# Minibinder variants against a DUF59 domain-containing protein

The target is a DUF59 domain-containing protein from Actinomycetota.

Target sequence: MKSRSVLSDRPDPAGSEGQLAGVRGAARERPGRRRGTRRQEHGQLAEVVRALATVDDPEYPGVSIVALGLVEDVRVDAGRVEVDLIPTFSGCPALAFIAADVRRVLGALDGVDDVAVAFVASPAWTPERISPSARRRIAADLGVGVQLGTKPTPCPRCGAPSALREQSLFGPLRCRSVHRCAACGEVVELIR

Starting binder sequence: QPPLPPPEKLLMKIVEARYEEARRRGEANEESKREIVETAEELKEYFMIDNPDIIDYVRRYISQ

Co-folded model of the target and the binder:
């Protein structure tokens, strides 16, 4: 894994560039730049969303809070970024860690002066907020399934349809139910 | 028939906010619309959205 991480090469691009230097050829006189807060805020929004996608839920390493459907809204205005998160998915101490990580990651972005994270009471989180691609990644990387309504959930380990048998409504210290697959014998968990 | 799934809803909230602000400023021109579509394409990737129609939905919204 590279280190790209911080905020990576977002706008590397003016595509071709001969101009970057233009920045410095412009003799850095920044002073009264009036608060230059009127840039292309829609470009900044994309940078913010990219950064949010690097924030994981500690219960799901490698799966971002965006992919888990925890992000309800993002707003950017004049260097202020506001993020609304759904608190009920985990109902657990991870929310404070997630909020701190969001503030840290977004606060490191160029042009971001303030980050506000709010936990909103509505709408309620449901597993349908996780996209099909994200559900497949969770199964592949973590061996965890996602229960959608009353539909049978394929085993996240072997893929067998309708083979999961509930062992426990709640796993220890987790917001997931525990099942055994009648096809492959593995014990797996489902996000509910 | 089905409402947009939550990742698509978040994408559209962001697109709508940017478009309405551009309209309010009198800046909803072709270049601004193109930039909104580019942003939506990035959001589709980062939200892991499979819906093949979401970008067309964006284009319809900003054509109003």
């Amino acid at each position: 894994m590279k280190s790209r991480s911080v905020l990576s090469d977002r706008p590397d691009p003016a595509g071709s560039e001969g101009q970057l230097a233009g920045v410095r050829g412009a003799a850095r006189e920044r002073p009264g730049r009036r608060r230059g807060t009127r840039r292309q805020e829609h470009g900044q929004l994309a940078e913010v969303v990219r950064a949010l996608a690097t924030v994981d839920d500690p219960e799901y390493p490698g799966v971002s809070i965006v992919a888990l459907g925890l992000v309800e809204d993002v707003r950017v205005d004049a260097g202020r970024v506001e993020v609304d998160l759904i608190p009920t998915f985990s109902g657990c101490p991870a929310l404070a860690f997630i909020a701190a990580d969001v503030r840290r990651v977004l606060g490191a972005l160029d042009g971001v002066d303030d980050v506000a994270v709010a936990f909103v009471a509505s709408p309620a989180w449901t597993p349908e907020r996780i996209s099909p691609s994200a559900r497949r990644r969770i199964a592949a990387d973590l061996g965890v399934g996602v229960q959608l309504g009353t539909k049978p959930t394929p085993c996240p380990r072997c893929g067998a349809p309708s083979a999961l048998r509930e062992q426990s409504l709640f796993g220890p210290l987790r917001c997931r139910s525990v099942h055994r697959c009648a096809a492959c014998g593995e014990v797996v968990e489902l996000i509910r | 028939q089905p409402p947009l799934p939550p990742p698509e809803k978040l994408l559209m909230k962001i697109v709508e906010a940017r478009y309405e602000e551009a309209r309010r400023r009198g800046e909803a021109n072709e270049e601004s619309k193109r930039e909104i579509v580019e942003t939506a394409e990035e959001l589709k990737e980062y939200f892991m959205i499979d819906n093949p129609d979401i970008i067309d939905y964006v284009r319809r919204y900003i054509s109003q």

All structures and outcomes described here are computed predictions, and none has been measured experimentally.

## The loop after helix 2 and the face of helix 1

The binder substitution D50T is predicted to diminish binding relative to the starting design, which serves as the baseline. From its loop, Asp50 rests against target Pro132 and Ser133, hydrogen-bonds to the serine's backbone and side chain, and forms a salt bridge with Arg136. The variant cannot be placed reliably on the target, plausibly because threonine lacks the carboxylate that supports this network.

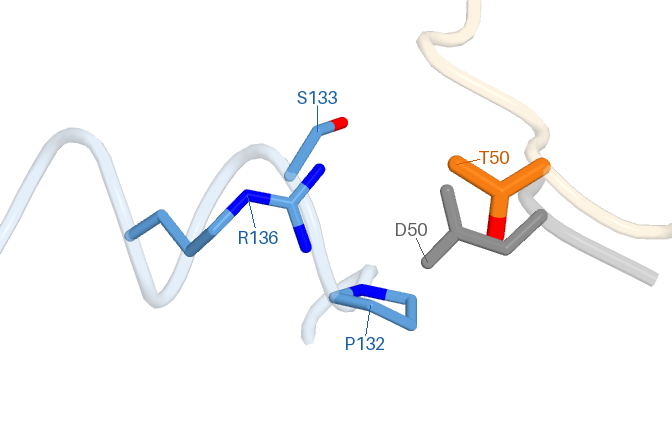
D50T, with the old side chain in gray, the new one in orange, and target Pro132, Ser133 and Arg136 in blue. Here and below, any dashes link polar atoms that lie close in one sampled model; the text goes by what most predictions agree on, which may be fewer bonds.

Together, P7I, K13V and L43I are predicted to be harmful. In the baseline, binder Pro7 grazes target Arg129, binder Lys13 pairs with target Asp73, and Leu43 in helix 2 has no stable partner. Valine cannot keep that salt bridge, but the modelled complex is uncertain and no single substitution can be blamed.

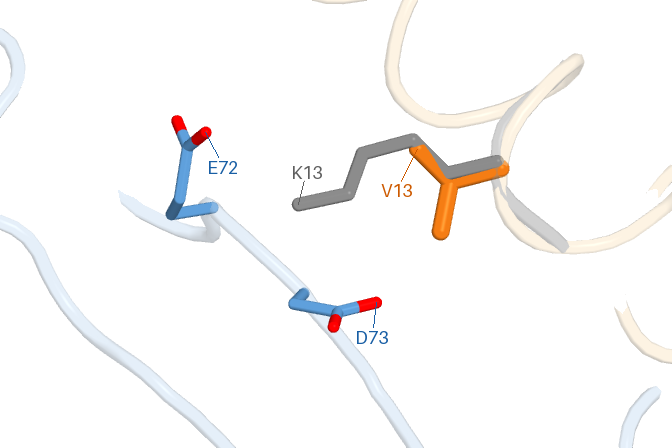
K13V near target Glu72 and Asp73, with the variant overlaid on the baseline pose.

R18F, in helix 1, is predicted to be neutral. The arginine only brushes target His42, whereas phenylalanine lies against both His42 and Ala46. The added contact brings no evident advantage, so the binder keeps Arg18.

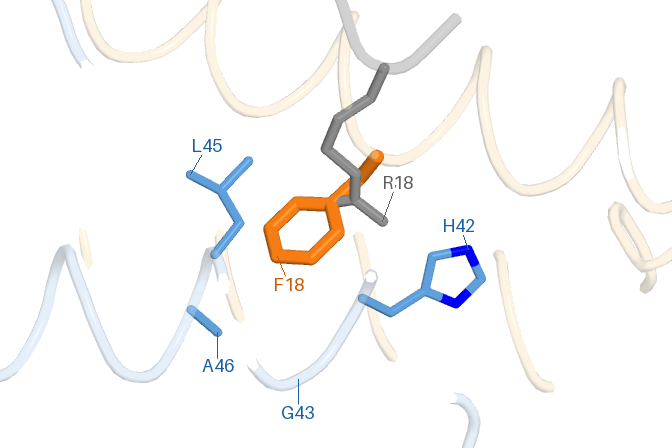
R18F beside target His42, Gly43, Leu45 and Ala46.

With M48Y, predicted affinity decreases. Met48, in the binder loop, makes a backbone hydrogen bond to target Ser131 and fits against Ser133, Ala134 and Arg137. No dependable binding mode emerges with tyrosine, whose rigid ring may suit this surface less well than a flexible chain does.

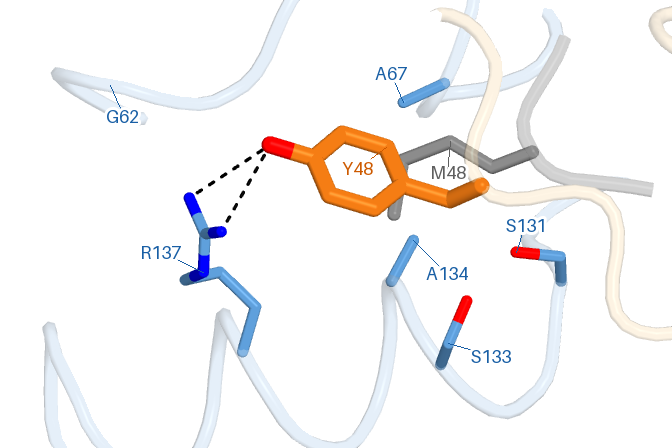
M48Y among target Gly62, Ala67, Ser131, Ser133, Ala134 and Arg137.

The predicted effect of E21F is negative. Glu21 in helix 1 has no persistent contact with the target, and the variant's placement is uncertain, so the contacts do not explain this result.

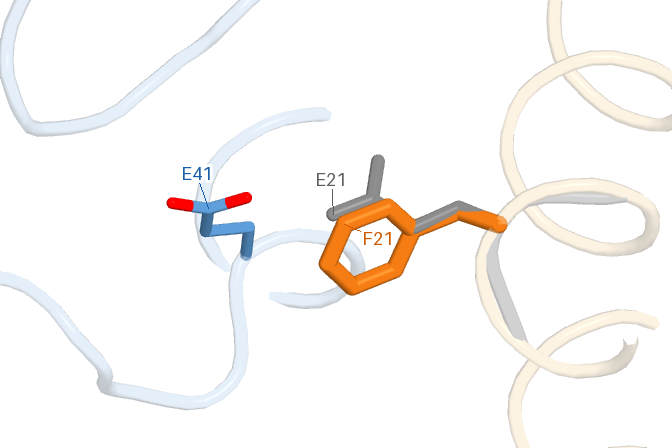
E21F near target Glu41, with the variant overlaid on the baseline pose.

A variant combining P7W, L10I and M48H is predicted to be deleterious. It alters binder Pro7 near target Arg129, binder Leu10 against target Val71, and the loop methionine, and yields no trustworthy complex. Losing methionine may contribute, although the helix 1 substitutions could matter too.

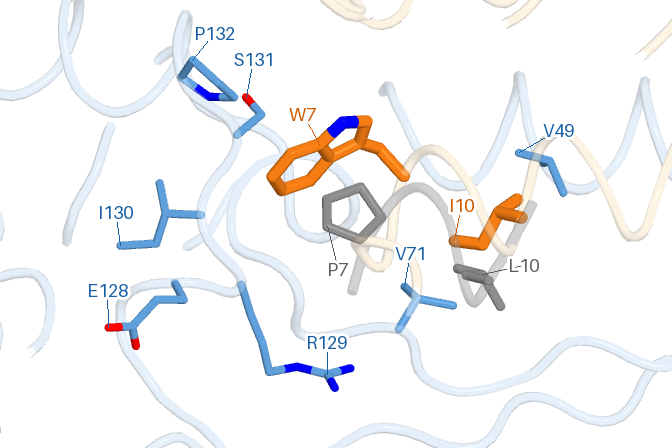
P7W and L10I with target Val49, Val71 and the stretch from Glu128 to Pro132.

Predicted affinity falls when K13Q, E21D and E35N are combined. Of the original binder residues, only Lys13 steadily engages the target, through Asp73. Uncharged glutamine cannot form that salt bridge, a possible cause, but the new contacts are unresolved and the substitutions' effects cannot be separated.

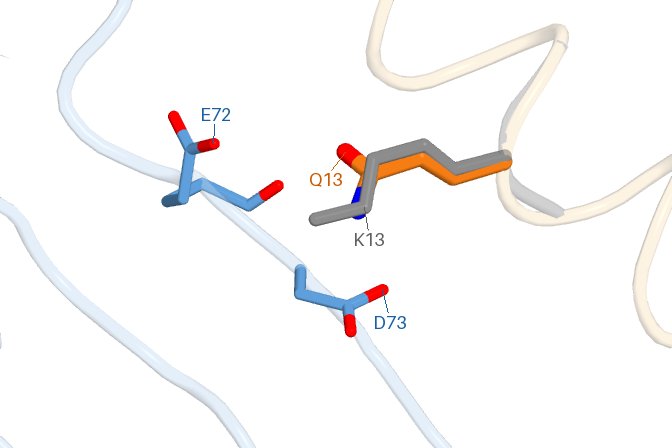
K13Q near target Glu72 and Asp73, with the variant superimposed on the baseline pose.

M48T is predicted to diminish binding. The variant has no well-defined position on the target. Short, branched threonine probably cannot span target Ser133, Ala134 and Arg137 as methionine does; taken with tyrosine, this suggests that both reach and flexibility matter.

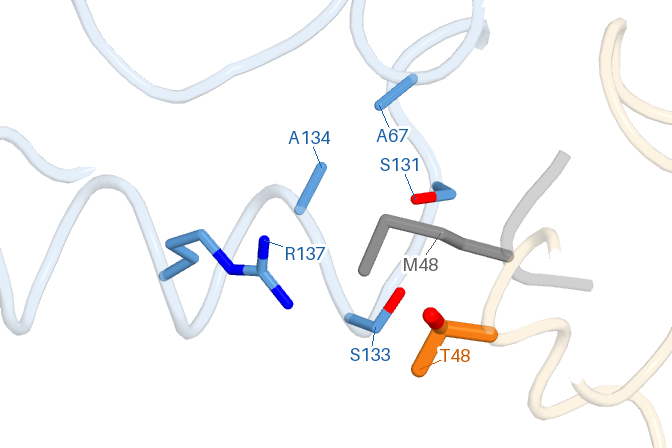
M48T with target Ala67, Ser131, Ser133, Ala134 and Arg137.

For K13R, the predicted effect is negative. Arginine retains the charge that pairs binder Lys13 with target Asp73, yet no reliable complex results. Charge alone therefore seems insufficient, and lysine's compact tip may fit better than a broad guanidinium group. The starting design remains the baseline.

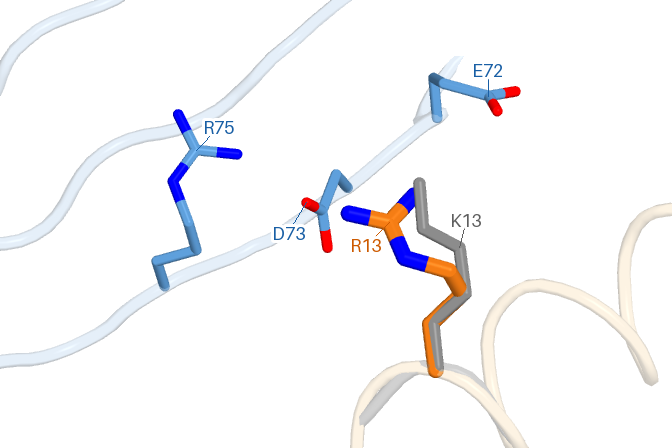
K13R near target Glu72, Asp73 and Arg75, with the variant overlaid on the baseline pose.

## The target helix around Val49

I14V is predicted to boost binding greatly, and this variant becomes the baseline. Ile14 in helix 1 contacts target Leu45 and Val49. Valine keeps both and adds Ala46, while binder Leu10 loses its contact with target Val71. Being one carbon smaller but still hydrophobic, valine may let the helices settle together more comfortably.

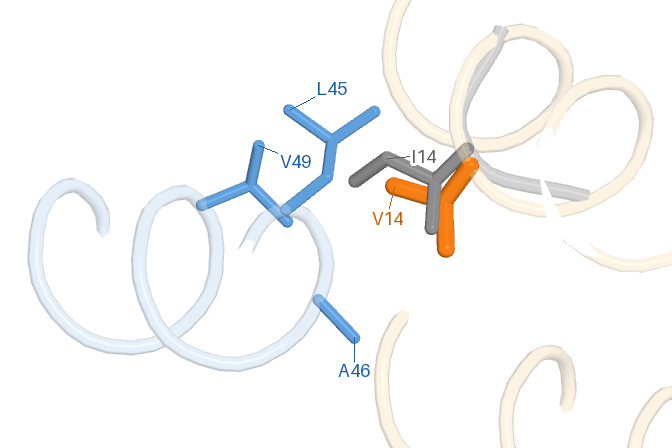
I14V against target Leu45, Ala46 and Val49, with the old binder overlaid on the new pose.

Predicted affinity increases with Y46L, which is carried forward alongside I14V. In the preceding baseline, Tyr46 in helix 2 leans only on target Arg50. Leucine touches both Arg50 and Ala53, although binder Leu43 loses contact with that arginine. A compact aliphatic group may better match the alanine and the arginine's hydrocarbon stem.

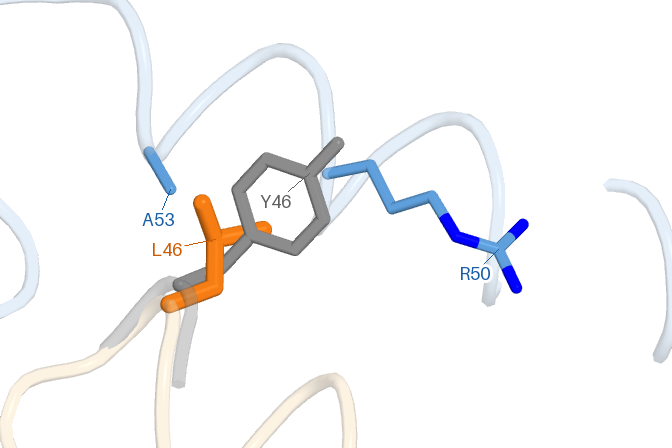
Y46L beside target Arg50 and Ala53.

A17E is predicted to be harmless but offers no gain, and it is not kept. Binder Ala17 sits against target His42, whereas glutamate reaches target Leu45; binder Glu21 also loses its contact with the histidine. These changes may roughly cancel.

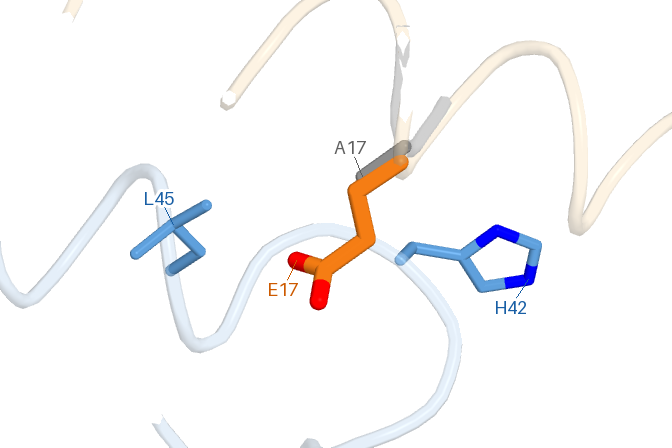
A17E with target His42 and Leu45.

The combination of E35Q, L46E and M48S is predicted to be harmful, leaving the baseline unchanged. Binder position 35 still has no stable partner. Glu46 gains a salt bridge with target Arg50 but gives up Ala53. Binder Ser48 makes backbone hydrogen bonds to target Ser131 and Ser133 but lacks methionine's packing on Ala67, Ser133, Ala134 and Arg137. Contacts of binder Leu10, Glu42 and Leu43 also shift. The new polar bonds apparently fail to repay the lost packing, though each substitution's share is unknown.

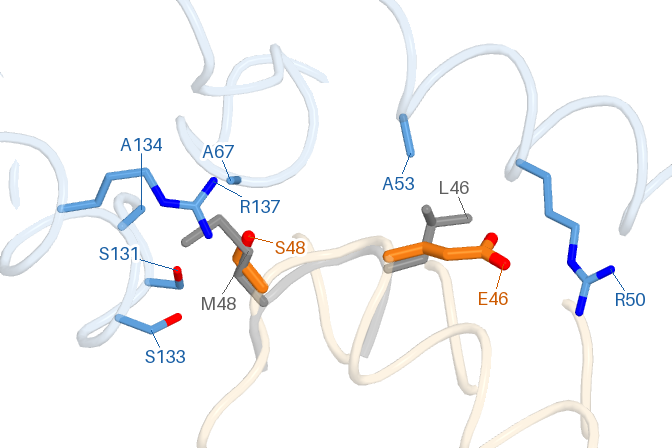
M48S and L46E with target Arg50, Ala53, Ala67, Ser131, Ser133, Ala134 and Arg137.

## The N-terminal loop and the interface rim

P5I, A17D and R18S are jointly predicted to be beneficial, and all enter the baseline. Binder Ile5 reaches target Ser131, where proline had no steady contact. Binder Asp17 meets target Leu45 in place of His42, and Ser18 skims that histidine much as arginine did. A salt bridge between binder Lys9 and target Glu72 disappears. The gain cannot be assigned to any one substitution.

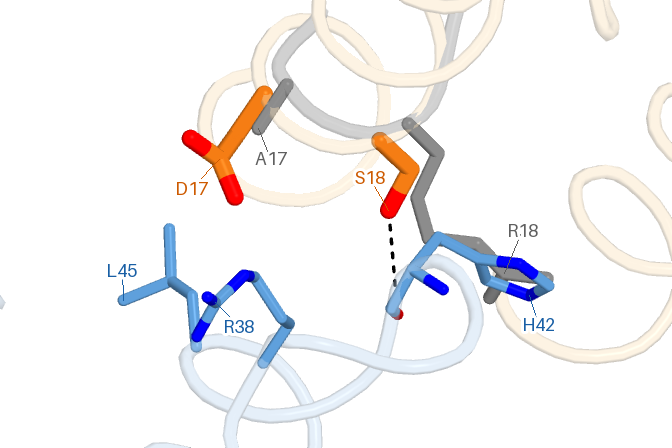
A17D and R18S near target Arg38, His42 and Leu45.

With I5L, I36N and M48T, predicted affinity decreases sharply, and the variant is dropped. The binder adopts a different pose, in which neither Leu5 nor Thr48 holds a stable target contact, so methionine's packing and backbone hydrogen bond are gone. Position 36 in helix 2 has no steady target contact before or after, but a polar asparagine could disturb the binder's own fold. The result agrees with M48T alone, without showing what makes this loss so large.

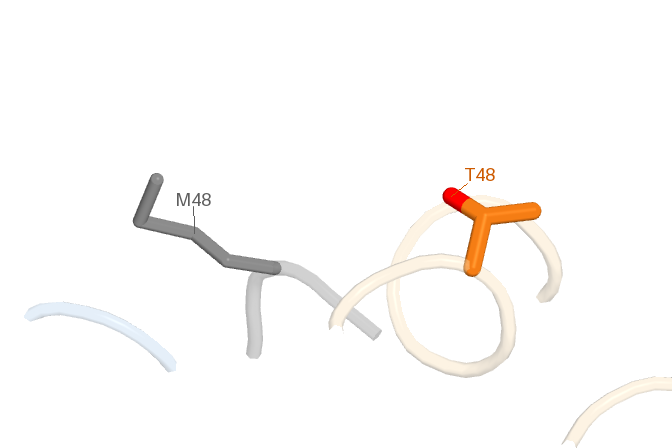
M48T with the old binder overlaid on the new pose and no target residue close enough to draw.

I5S is predicted to be neutral, so the baseline retains Ile5. Serine gives up the contact with target Ser131 at little apparent cost, suggesting that this contact is not the main source of the gain from P5I, A17D and R18S.

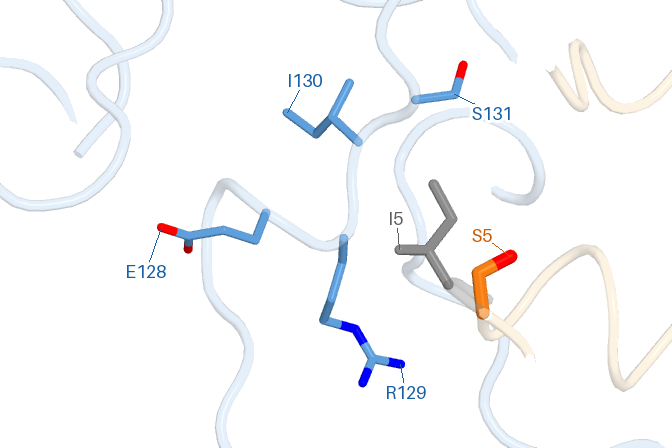
I5S near target Glu128, Arg129, Ile130 and Ser131.

## The whole interface

The best design carries P5I, I14V, A17D, R18S and Y46L. It is predicted to bind far better than the starting design, and its interface is modelled with confidence.

Final binder sequence: QPPLIPPEKLLMKVVEDSYEEARRRGEANEESKREIVETAEELKELFMIDNPDIIDYVRRYISQ

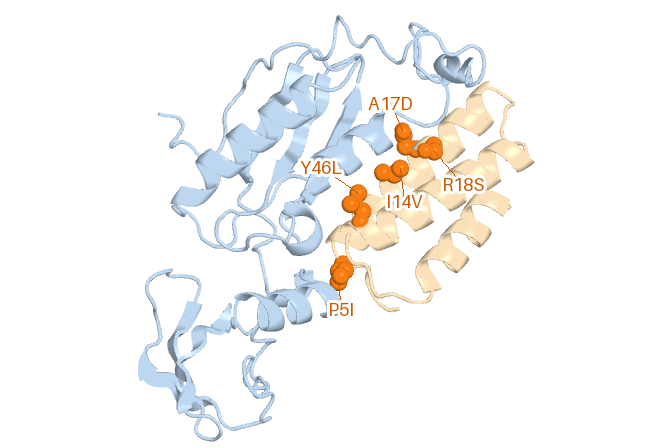
The final complex, with the target in pale blue, the binder in pale orange, and side chains that differ from the start as orange spheres.

The predictions favor compact hydrophobic side chains against the target helix from Leu45 to Ala53: above all valine at binder position 14, then leucine at 46. Binder Leu10, Leu43 and Phe47 complete this patch around target Val49, though none is varied alone.

In the binder loop, they favor a long, flexible methionine at 48 against target Ala67, Ser133, Ala134 and Arg137, and aspartate at 50 to bond with target Ser133 and Arg136. In helix 1, lysine at 13 is the preferred partner for target Asp73. Binder positions 5, 17 and 18 appear more tolerant.

The predictions argue against a ring or a short polar side chain at 48, threonine at 50, phenylalanine at 21, and even the conservative arginine at 13. Overall, they favor a well-fitted hydrophobic center with its polar anchors intact over extra contacts at the rim.